The target is a bacterial protein containing a DUF7694 domain. Its binding site is a face of β-strands bordered by loops and a short helical stretch, and the binder is a helical minibinder of 89 residues. All structures and binding effects here come from computation rather than measurement.

Target sequence: MKPVYLGEVWPGCKAYRFGECTVLVERHRKIGWHMSISHPNRYPTWDEIRDARYELVPDDVTMAMLLPPRREYVNLHQNCFHLHEIKE

Starting binder: GSEEEYAKKILDNSLKDAQGFEEDEKRKLIEVLERAKRAESPSEAIRILSEAARKYPDLPHVSHFLKVIAAKIFEIIKLGPEYYERLRQ

Folding the sequences together gives this model.
């Protein structure tokens, strides 16, 4: 599956259509890569997250998913996972 | 037009989601979302949301919440509300 580039939501924040999902990709000099992936009416599947991560973030970057807040239901209308670069 | 209507629906749903945040975060989110809802255009709403997301670098859940909202409105502008509605089923 190939992403469709939609443009920058704001400078440095690139938006893509990835199948039924919306993906945002940012690269910050200090904190590194950040990717969010969302779907309008359900959470993205693991396959969608994996495929988007490998299409849009370089393979040699280690990414981890942010833990949801204690108020997990606050994300029901966003159906979104956030991945960020980590350093070992 | 219908882009404005869908943007307002997204913002209304986001105001409901904001009620689940901790009180200090909730107050910040409500203020930004109400400003975005009063924007003259969906593009102006995106600008308001993006500026607010940058304002809270120490509150990543607040910043990420706002970014996703801006992205949903951006997608409506780029792909049209009919395309977005079809995906929602």
């Amino acid at each position: 599956m190939k992403p469709v580039y939609l443009g920058e939501v704001w400078p440095g924040c690139k938006a893509y259509r990835f199948g039924e999902c919306t993906v945002l990709v940012e690269r910050h000099r200090k904190i590194g890569w950040h990717m969010s992936i969302s779907h309008p009416n359900r959470y993205p599947t693991w396959d969608e997250i994996r495929d988007a991560r490998y299409e849009l973030v370089p393979d040699d970057v280690t990414m981890a998913m942010l833990l949801p807040p204690r108020r997990e239901y606050v994300n029901l209308h966003q159906n979104c996972f956030h991945l960020h670069e980590i350093k070992e | 037009g219908s882009e404005e209507e869908y943007a307002k629906k997204i913002l209304d749903n986001s105001l409901k989601d904001a009620q689940g945040f901790e009180e200090d975060e909730k107050r910040k989110l409500i203020e930004v979302l109400e400003r975005a809802k009063r924007a003259e255009s969906p593009s102006e709403a995106i600008r308001i949301l993006s500026e607010a997301a940058r304002k809270y670098p120490d509150l990543p859940h607040v910043s990420h919440f706002l970014k996703v909202i801006a992205a949903k409105i951006f997608e409506i502008i780029k792909l049209g509300p009919e395309y977005y509605e079809r995906l929602r089923q």

Replacements always refer to the binder. Each round is compared with the parent sequence, the best design up to that point.

## Round 1: G20N+A71E

Were the binder to take on G20N+A71E, the predicted result would be a loss of binding. Binder G20, in helix 1, only grazes the target, while A71, in helix 4, rests against target L24. The variant cannot be placed reliably. A carboxylate beside leucine is a plausible cause, though neither replacement is tested alone.

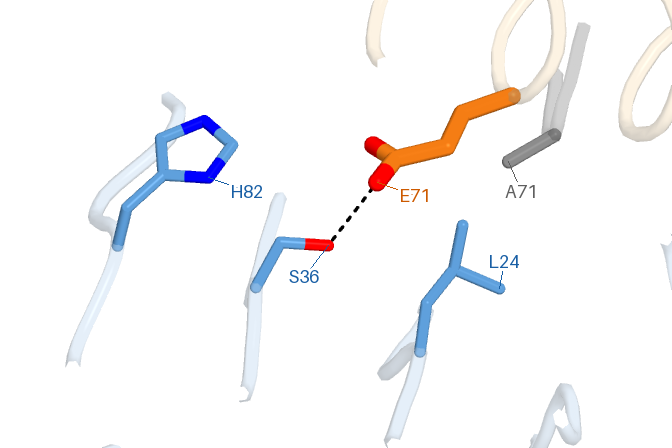
A71E near target L24, S36 and H82, with the old side chain gray, the new one orange and target residues blue. Only one of the repeated predictions is pictured each time, with dashes for its possible hydrogen bonds; the description keeps to bonds found in a majority of the models.

## Round 2: D17K

Against the parent sequence, D17K is predicted to be about equivalent. The helix 1 aspartate hydrogen-bonds to target H77, whereas lysine only brushes target L76 and Q78. A new salt bridge from binder E22 to target R70 may compensate. The parent stays.

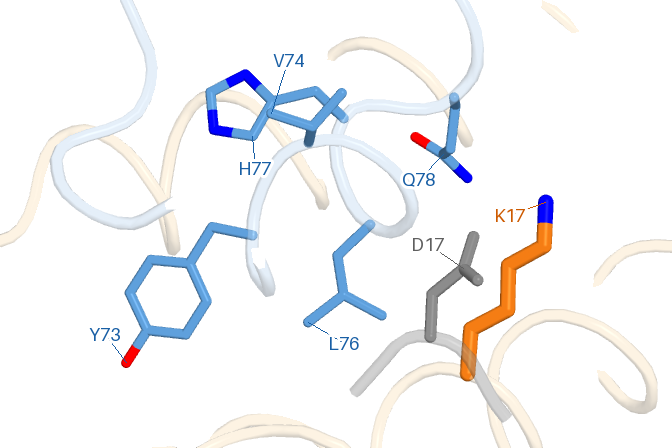
D17K beside target L76, H77 and Q78.

## Round 3: K72Q+F74L

The K72Q+F74L variant roughly keeps its predicted affinity. In helix 4, position 72 lets go of target Q78. Binder F74 spreads over target L6, G7, E8, V9 and A15, but leucine reaches only V9. The binder shifts and finds new contacts at target V9 and W10, perhaps offsetting these losses. Neither replacement is kept.

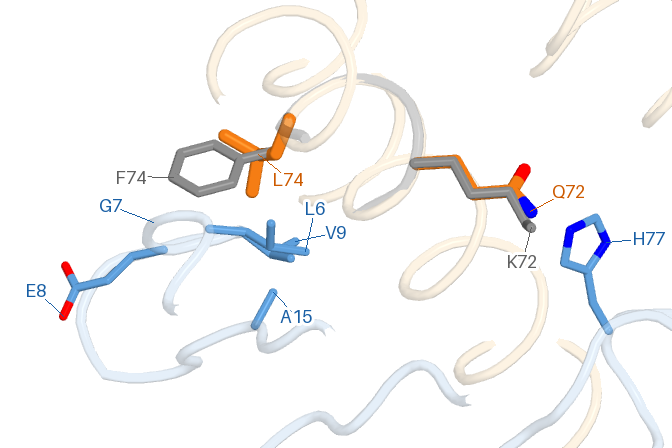
K72Q+F74L near target L6, V9, A15 and H77, with the old binder laid onto the new pose.

## Round 4: F74H

The binder with F74H is a weaker predicted hit than the parent sequence, and no dependable pose emerges. Histidine is also a flat ring, but it is smaller and more polar, so it probably covers the greasy patch around target V9 poorly.

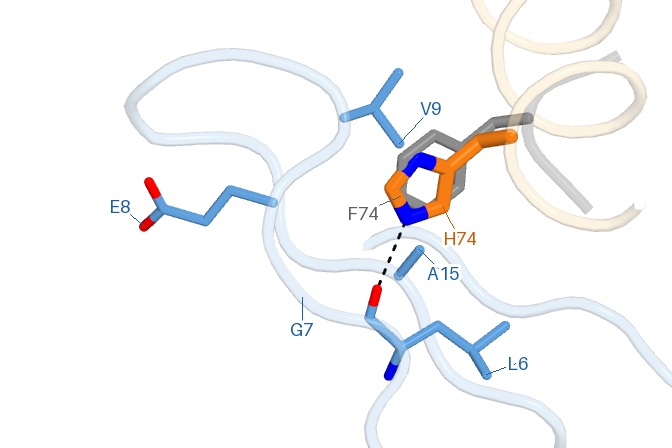
F74H facing target L6, V9 and A15.

## Round 5: H64N

The thing to know about H64N is that it strengthens the modelled interaction. The helix 4 histidine touches target H34 and H82 and hydrogen-bonds to H34, while asparagine retains only the H82 contact. A compact amide may fit more easily among these histidines, but the contacts alone do not explain the gain. H64N joins the parent sequence.

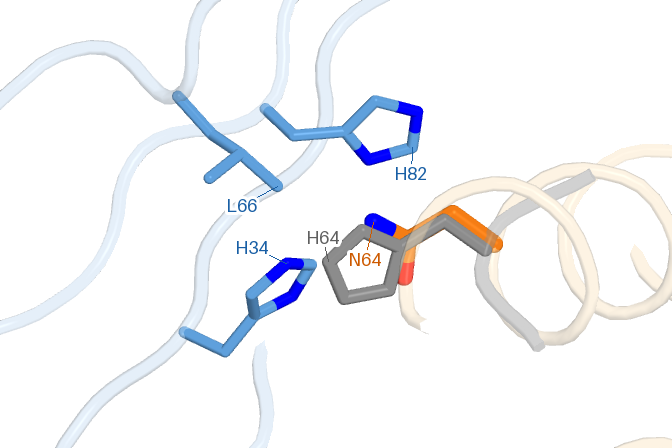
H64N beside target H34, L66 and H82.

## Round 6: A53V

Adding A53V is expected to improve binding. The helix 3 alanine has no lasting contact with the target, but valine reaches target W10, which binder A70 now touches too. The extra methyl groups likely help bury the indole ring. A53V is carried forward.

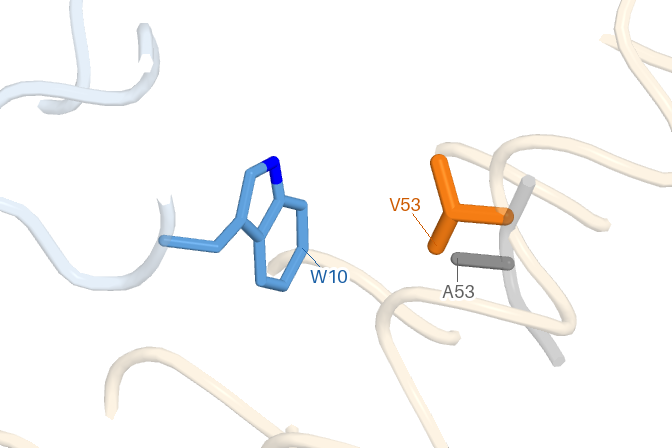
A53V next to target W10.

## Round 7: F65W

Relative to the parent sequence, F65W is predicted to be far worse. Binder F65, in helix 4, lies against target Q78 and shares a backbone hydrogen bond with it. Tryptophan keeps the contact but loses the bond, and binder D17 and V68 lose interactions with the same target loop. The larger ring probably disturbs the fit there.

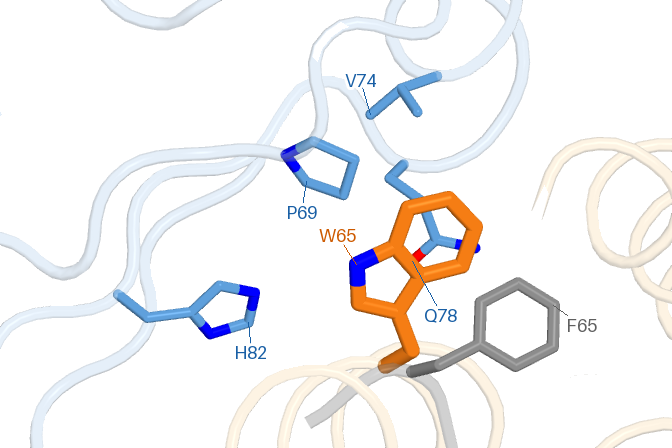
F65W near target P69, V74, Q78 and H82.

## Round 8: F74L+R88A

The F74L+R88A variant loses much of its predicted affinity. Leucine covers only target L6 and V9, and binder K78 loses its hydrogen bond to the target L6 backbone. Binder R88, in a loop, scarcely meets the target to begin with. Reduced coverage at 74 is the likelier cause, although round 3 tolerates leucine with a different partner replacement and a shifted pose.

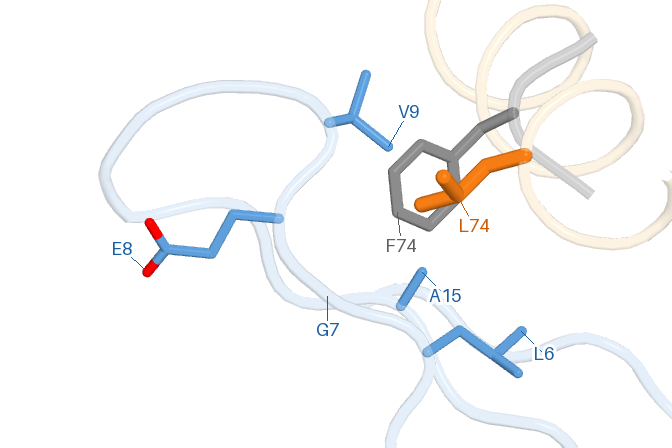
F74L over target L6, V9 and A15.

## Round 9: E22N+I69V

With E22N+I69V, the binder is a comparable hit in the predictions. Loop residue 22 gives up a salt bridge to target R71, and position 69, in helix 4, only skims target Q78 either way. Exposed salt bridges often contribute little, which may apply here. The parent stays.

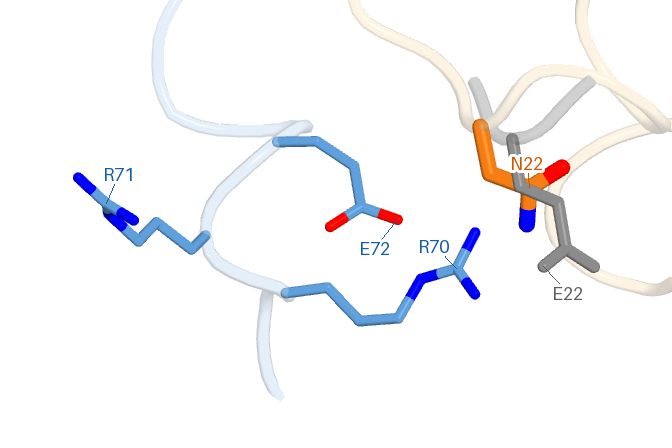
E22N beside target R70, R71 and E72.

## Round 10: F21V+A71F

F21V+A71F greatly weakens the modelled interaction. In the binder loop, valine loses the contact that F21 makes with target V74. At 71, phenylalanine reaches target T22 and S38 as well as L24, but the binder shifts and its D17 leaves target H77. The ring may act as a wedge, though the two effects cannot be separated.

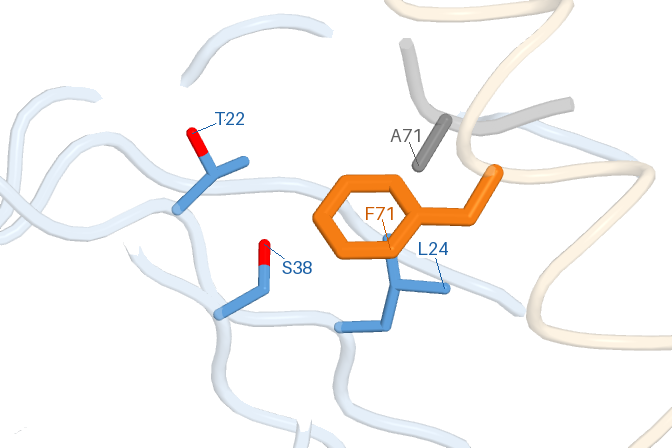
A71F against target T22, L24 and S38.

## Round 11: F65Y+A71P

Were the binder to take on F65Y+A71P, a large loss of binding would be expected. No reliable pose remains to show what becomes of the contacts with target Q78 and L24. Tyrosine adds a hydroxyl to the ring at 65, while proline removes a backbone hydrogen-bond donor within helix 4 and may kink it.

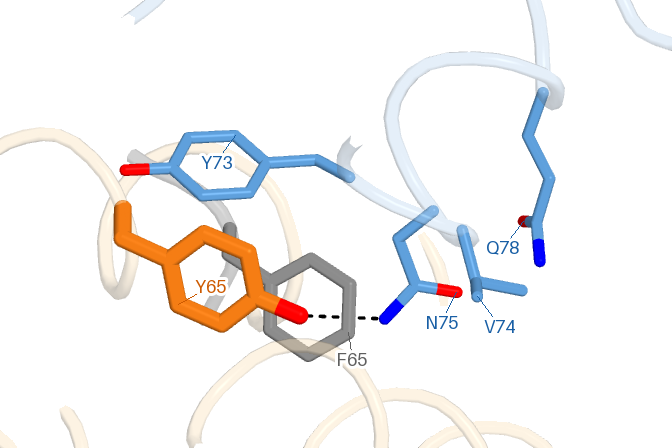
F65Y near target Y73, V74, N75 and Q78.

## Round 12: A71I+F74I

Compared with the parent sequence, A71I+F74I is predicted to be far worse, and its placement is uncertain. Both new side chains are hydrophobic, so shape is the probable issue. Branched isoleucine adds bulk facing target L24, and it lacks the broad ring that F74 lays across the target strands.

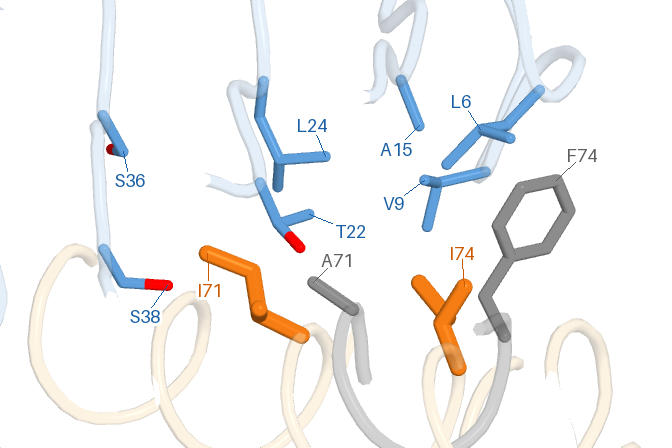
A71I+F74I facing target L6, V9, A15, T22 and L24.

## Round 13: F21L

The F21L variant loses predicted affinity. Position 21 trades target V74 for Y73 and L76, but the hydrogen bonds from binder D17 to target H77 and from binder F65 to target Q78 disappear. Binder E22 also approaches the like-charged target E72. The aromatic ring may help keep this edge of the interface aligned.

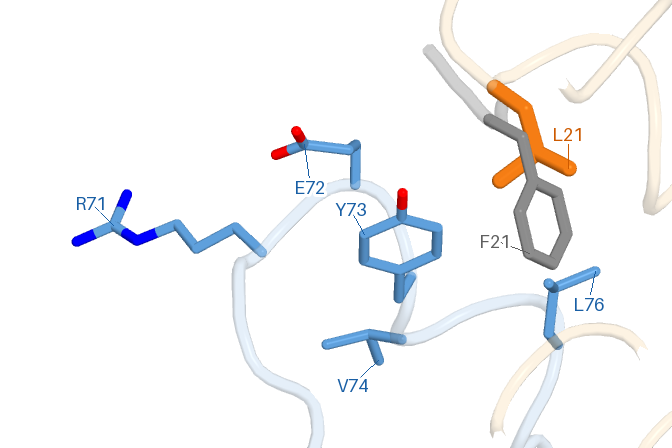
F21L among target E72, Y73, V74 and L76.

## Round 14: S50G+A71G

The binder with S50G+A71G is a stronger predicted hit. Both positions now make only glancing contact: 50, in helix 3, with target W10, and 71 with target V9 and L24. Meanwhile, binder I46 gains contact with target W10, and binder N64 hydrogen-bonds to target H34 and H84.

Glycine usually costs helix stability, but removing side chains here may let the helices settle closer to the strands. The credit belongs to the pair, and both enter the parent sequence.

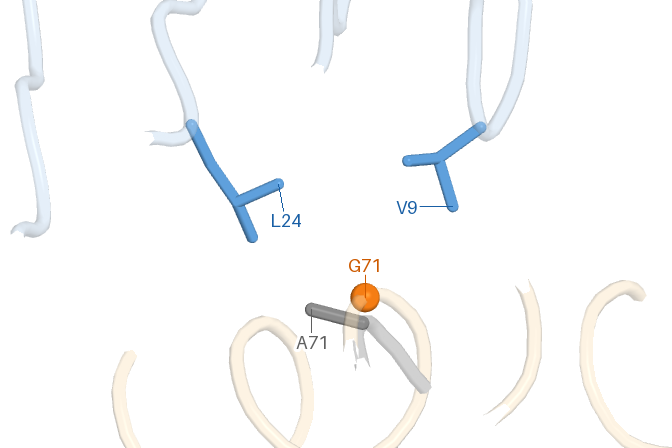
A71G facing target V9 and L24.

## Round 15: G71D

G71D sharply weakens the modelled interaction, leaving no trustworthy pose. Aspartate would bring both bulk and charge to the space that glycine leaves beside target V9 and L24. Stripping water from a carboxylate in such nonpolar surroundings is probably costly.

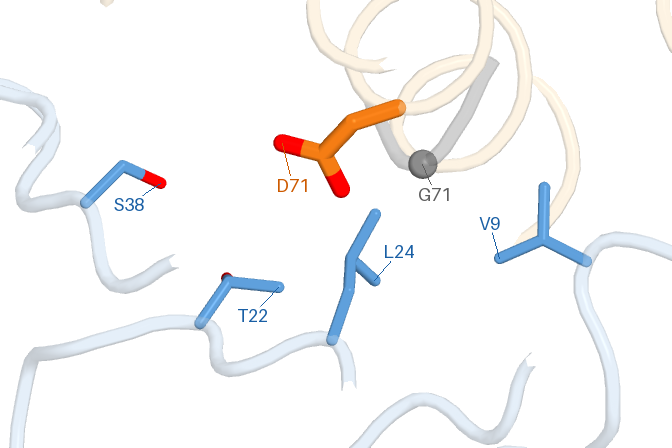
G71D near target V9, T22, L24 and S38.

## Round 16: E22S+K67R

Introducing E22S+K67R is predicted to reduce binding. Serine drops the contact with target R70. Binder K67, in helix 4, lies along target W10, C13, L24 and H34 and forms a salt bridge with target E26. Arginine keeps that bridge but loses the contacts with C13 and L24 and a hydrogen bond to H34. Its broad guanidinium may fit less well, though E22S could contribute.

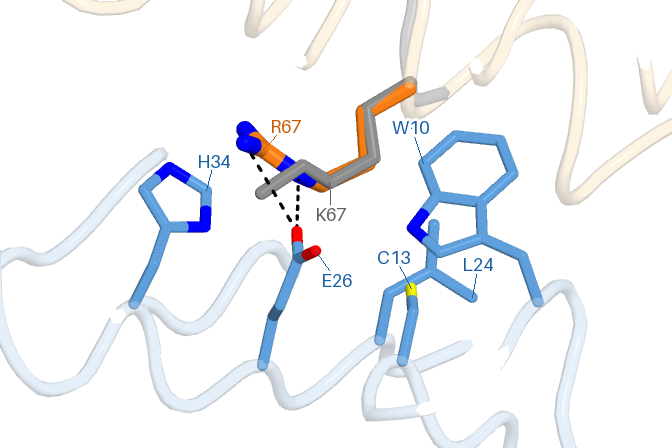
K67R among target W10, C13, L24, E26 and H34.

## Round 17: F74M+L87F

Set against the parent sequence, F74M+L87F is far worse in the predictions. Methionine touches only target V9, and binder K78 loses its bond to the target L6 backbone. In helix 5, F87 keeps the contact with target P40 and adds target E20 and N41. The loss of coverage at 74 seems to outweigh these additions.

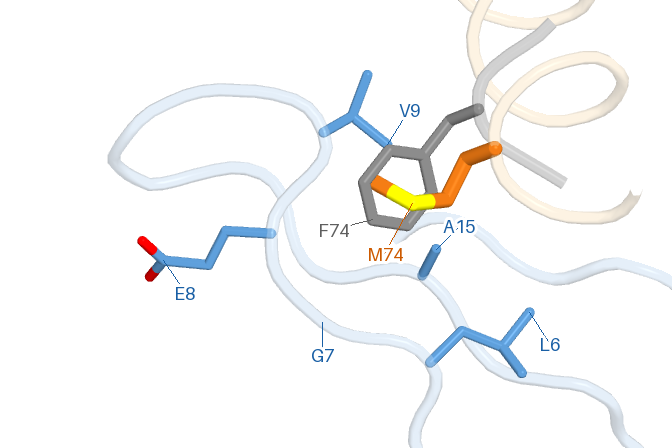
F74M over target L6, V9 and A15.

## Round 18: F21L

On the current parent sequence, the F21L variant again loses predicted affinity. This time both side chains touch target Y73 and L76, so the difference appears to be indirect. Binder F65 and V68 lose their hold on target Q78, and binder E22 again nears target E72.

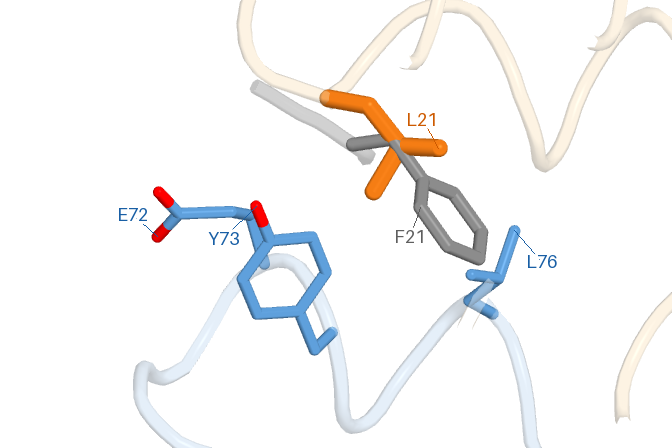
F21L beside target E72, Y73 and L76.

## What the target wants

The best design overall carries S50G+A53V+H64N+A71G. It is predicted to bind far better than the starting binder, and its interface is modelled with confidence.

Final binder: GSEEEYAKKILDNSLKDAQGFEEDEKRKLIEVLERAKRAESPSEAIRILGEAVRKYPDLPHVSNFLKVIAGKIFEIIKLGPEYYERLRQ

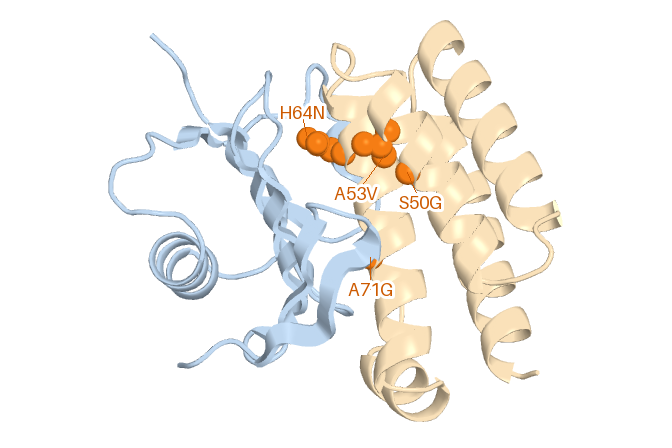
The final complex, with the target pale blue, the binder pale orange and side chains that differ from the start as orange spheres.

The predictions favor a binder whose helix 4 lies close against the target strands. They favor phenylalanine at 74 to cover target L6 through V9 and A15, and a minimal residue at 71, opposite target L24. Around target W10, they favor valine at 53 and glycine at 50, the latter tested only together with G71.

The preferred polar residues are asparagine at 64, among the target histidines, and probably lysine at 67, paired with target E26. Binder E75, which bonds to target R17 and T22, and K78, which bonds to the target L6 backbone, also feature in the interface but are never varied. At the edge, phenylalanines at 21 and 65 appear to support the contact with target Q78, while 17, 22 and 69 look more forgiving.

The predictions argue against charge, bulk or proline at 71, a larger ring at 65, and smaller aliphatic residues at 21. Giving up the phenylalanine at 74 is at best neutral and usually comes with weaker predicted binding.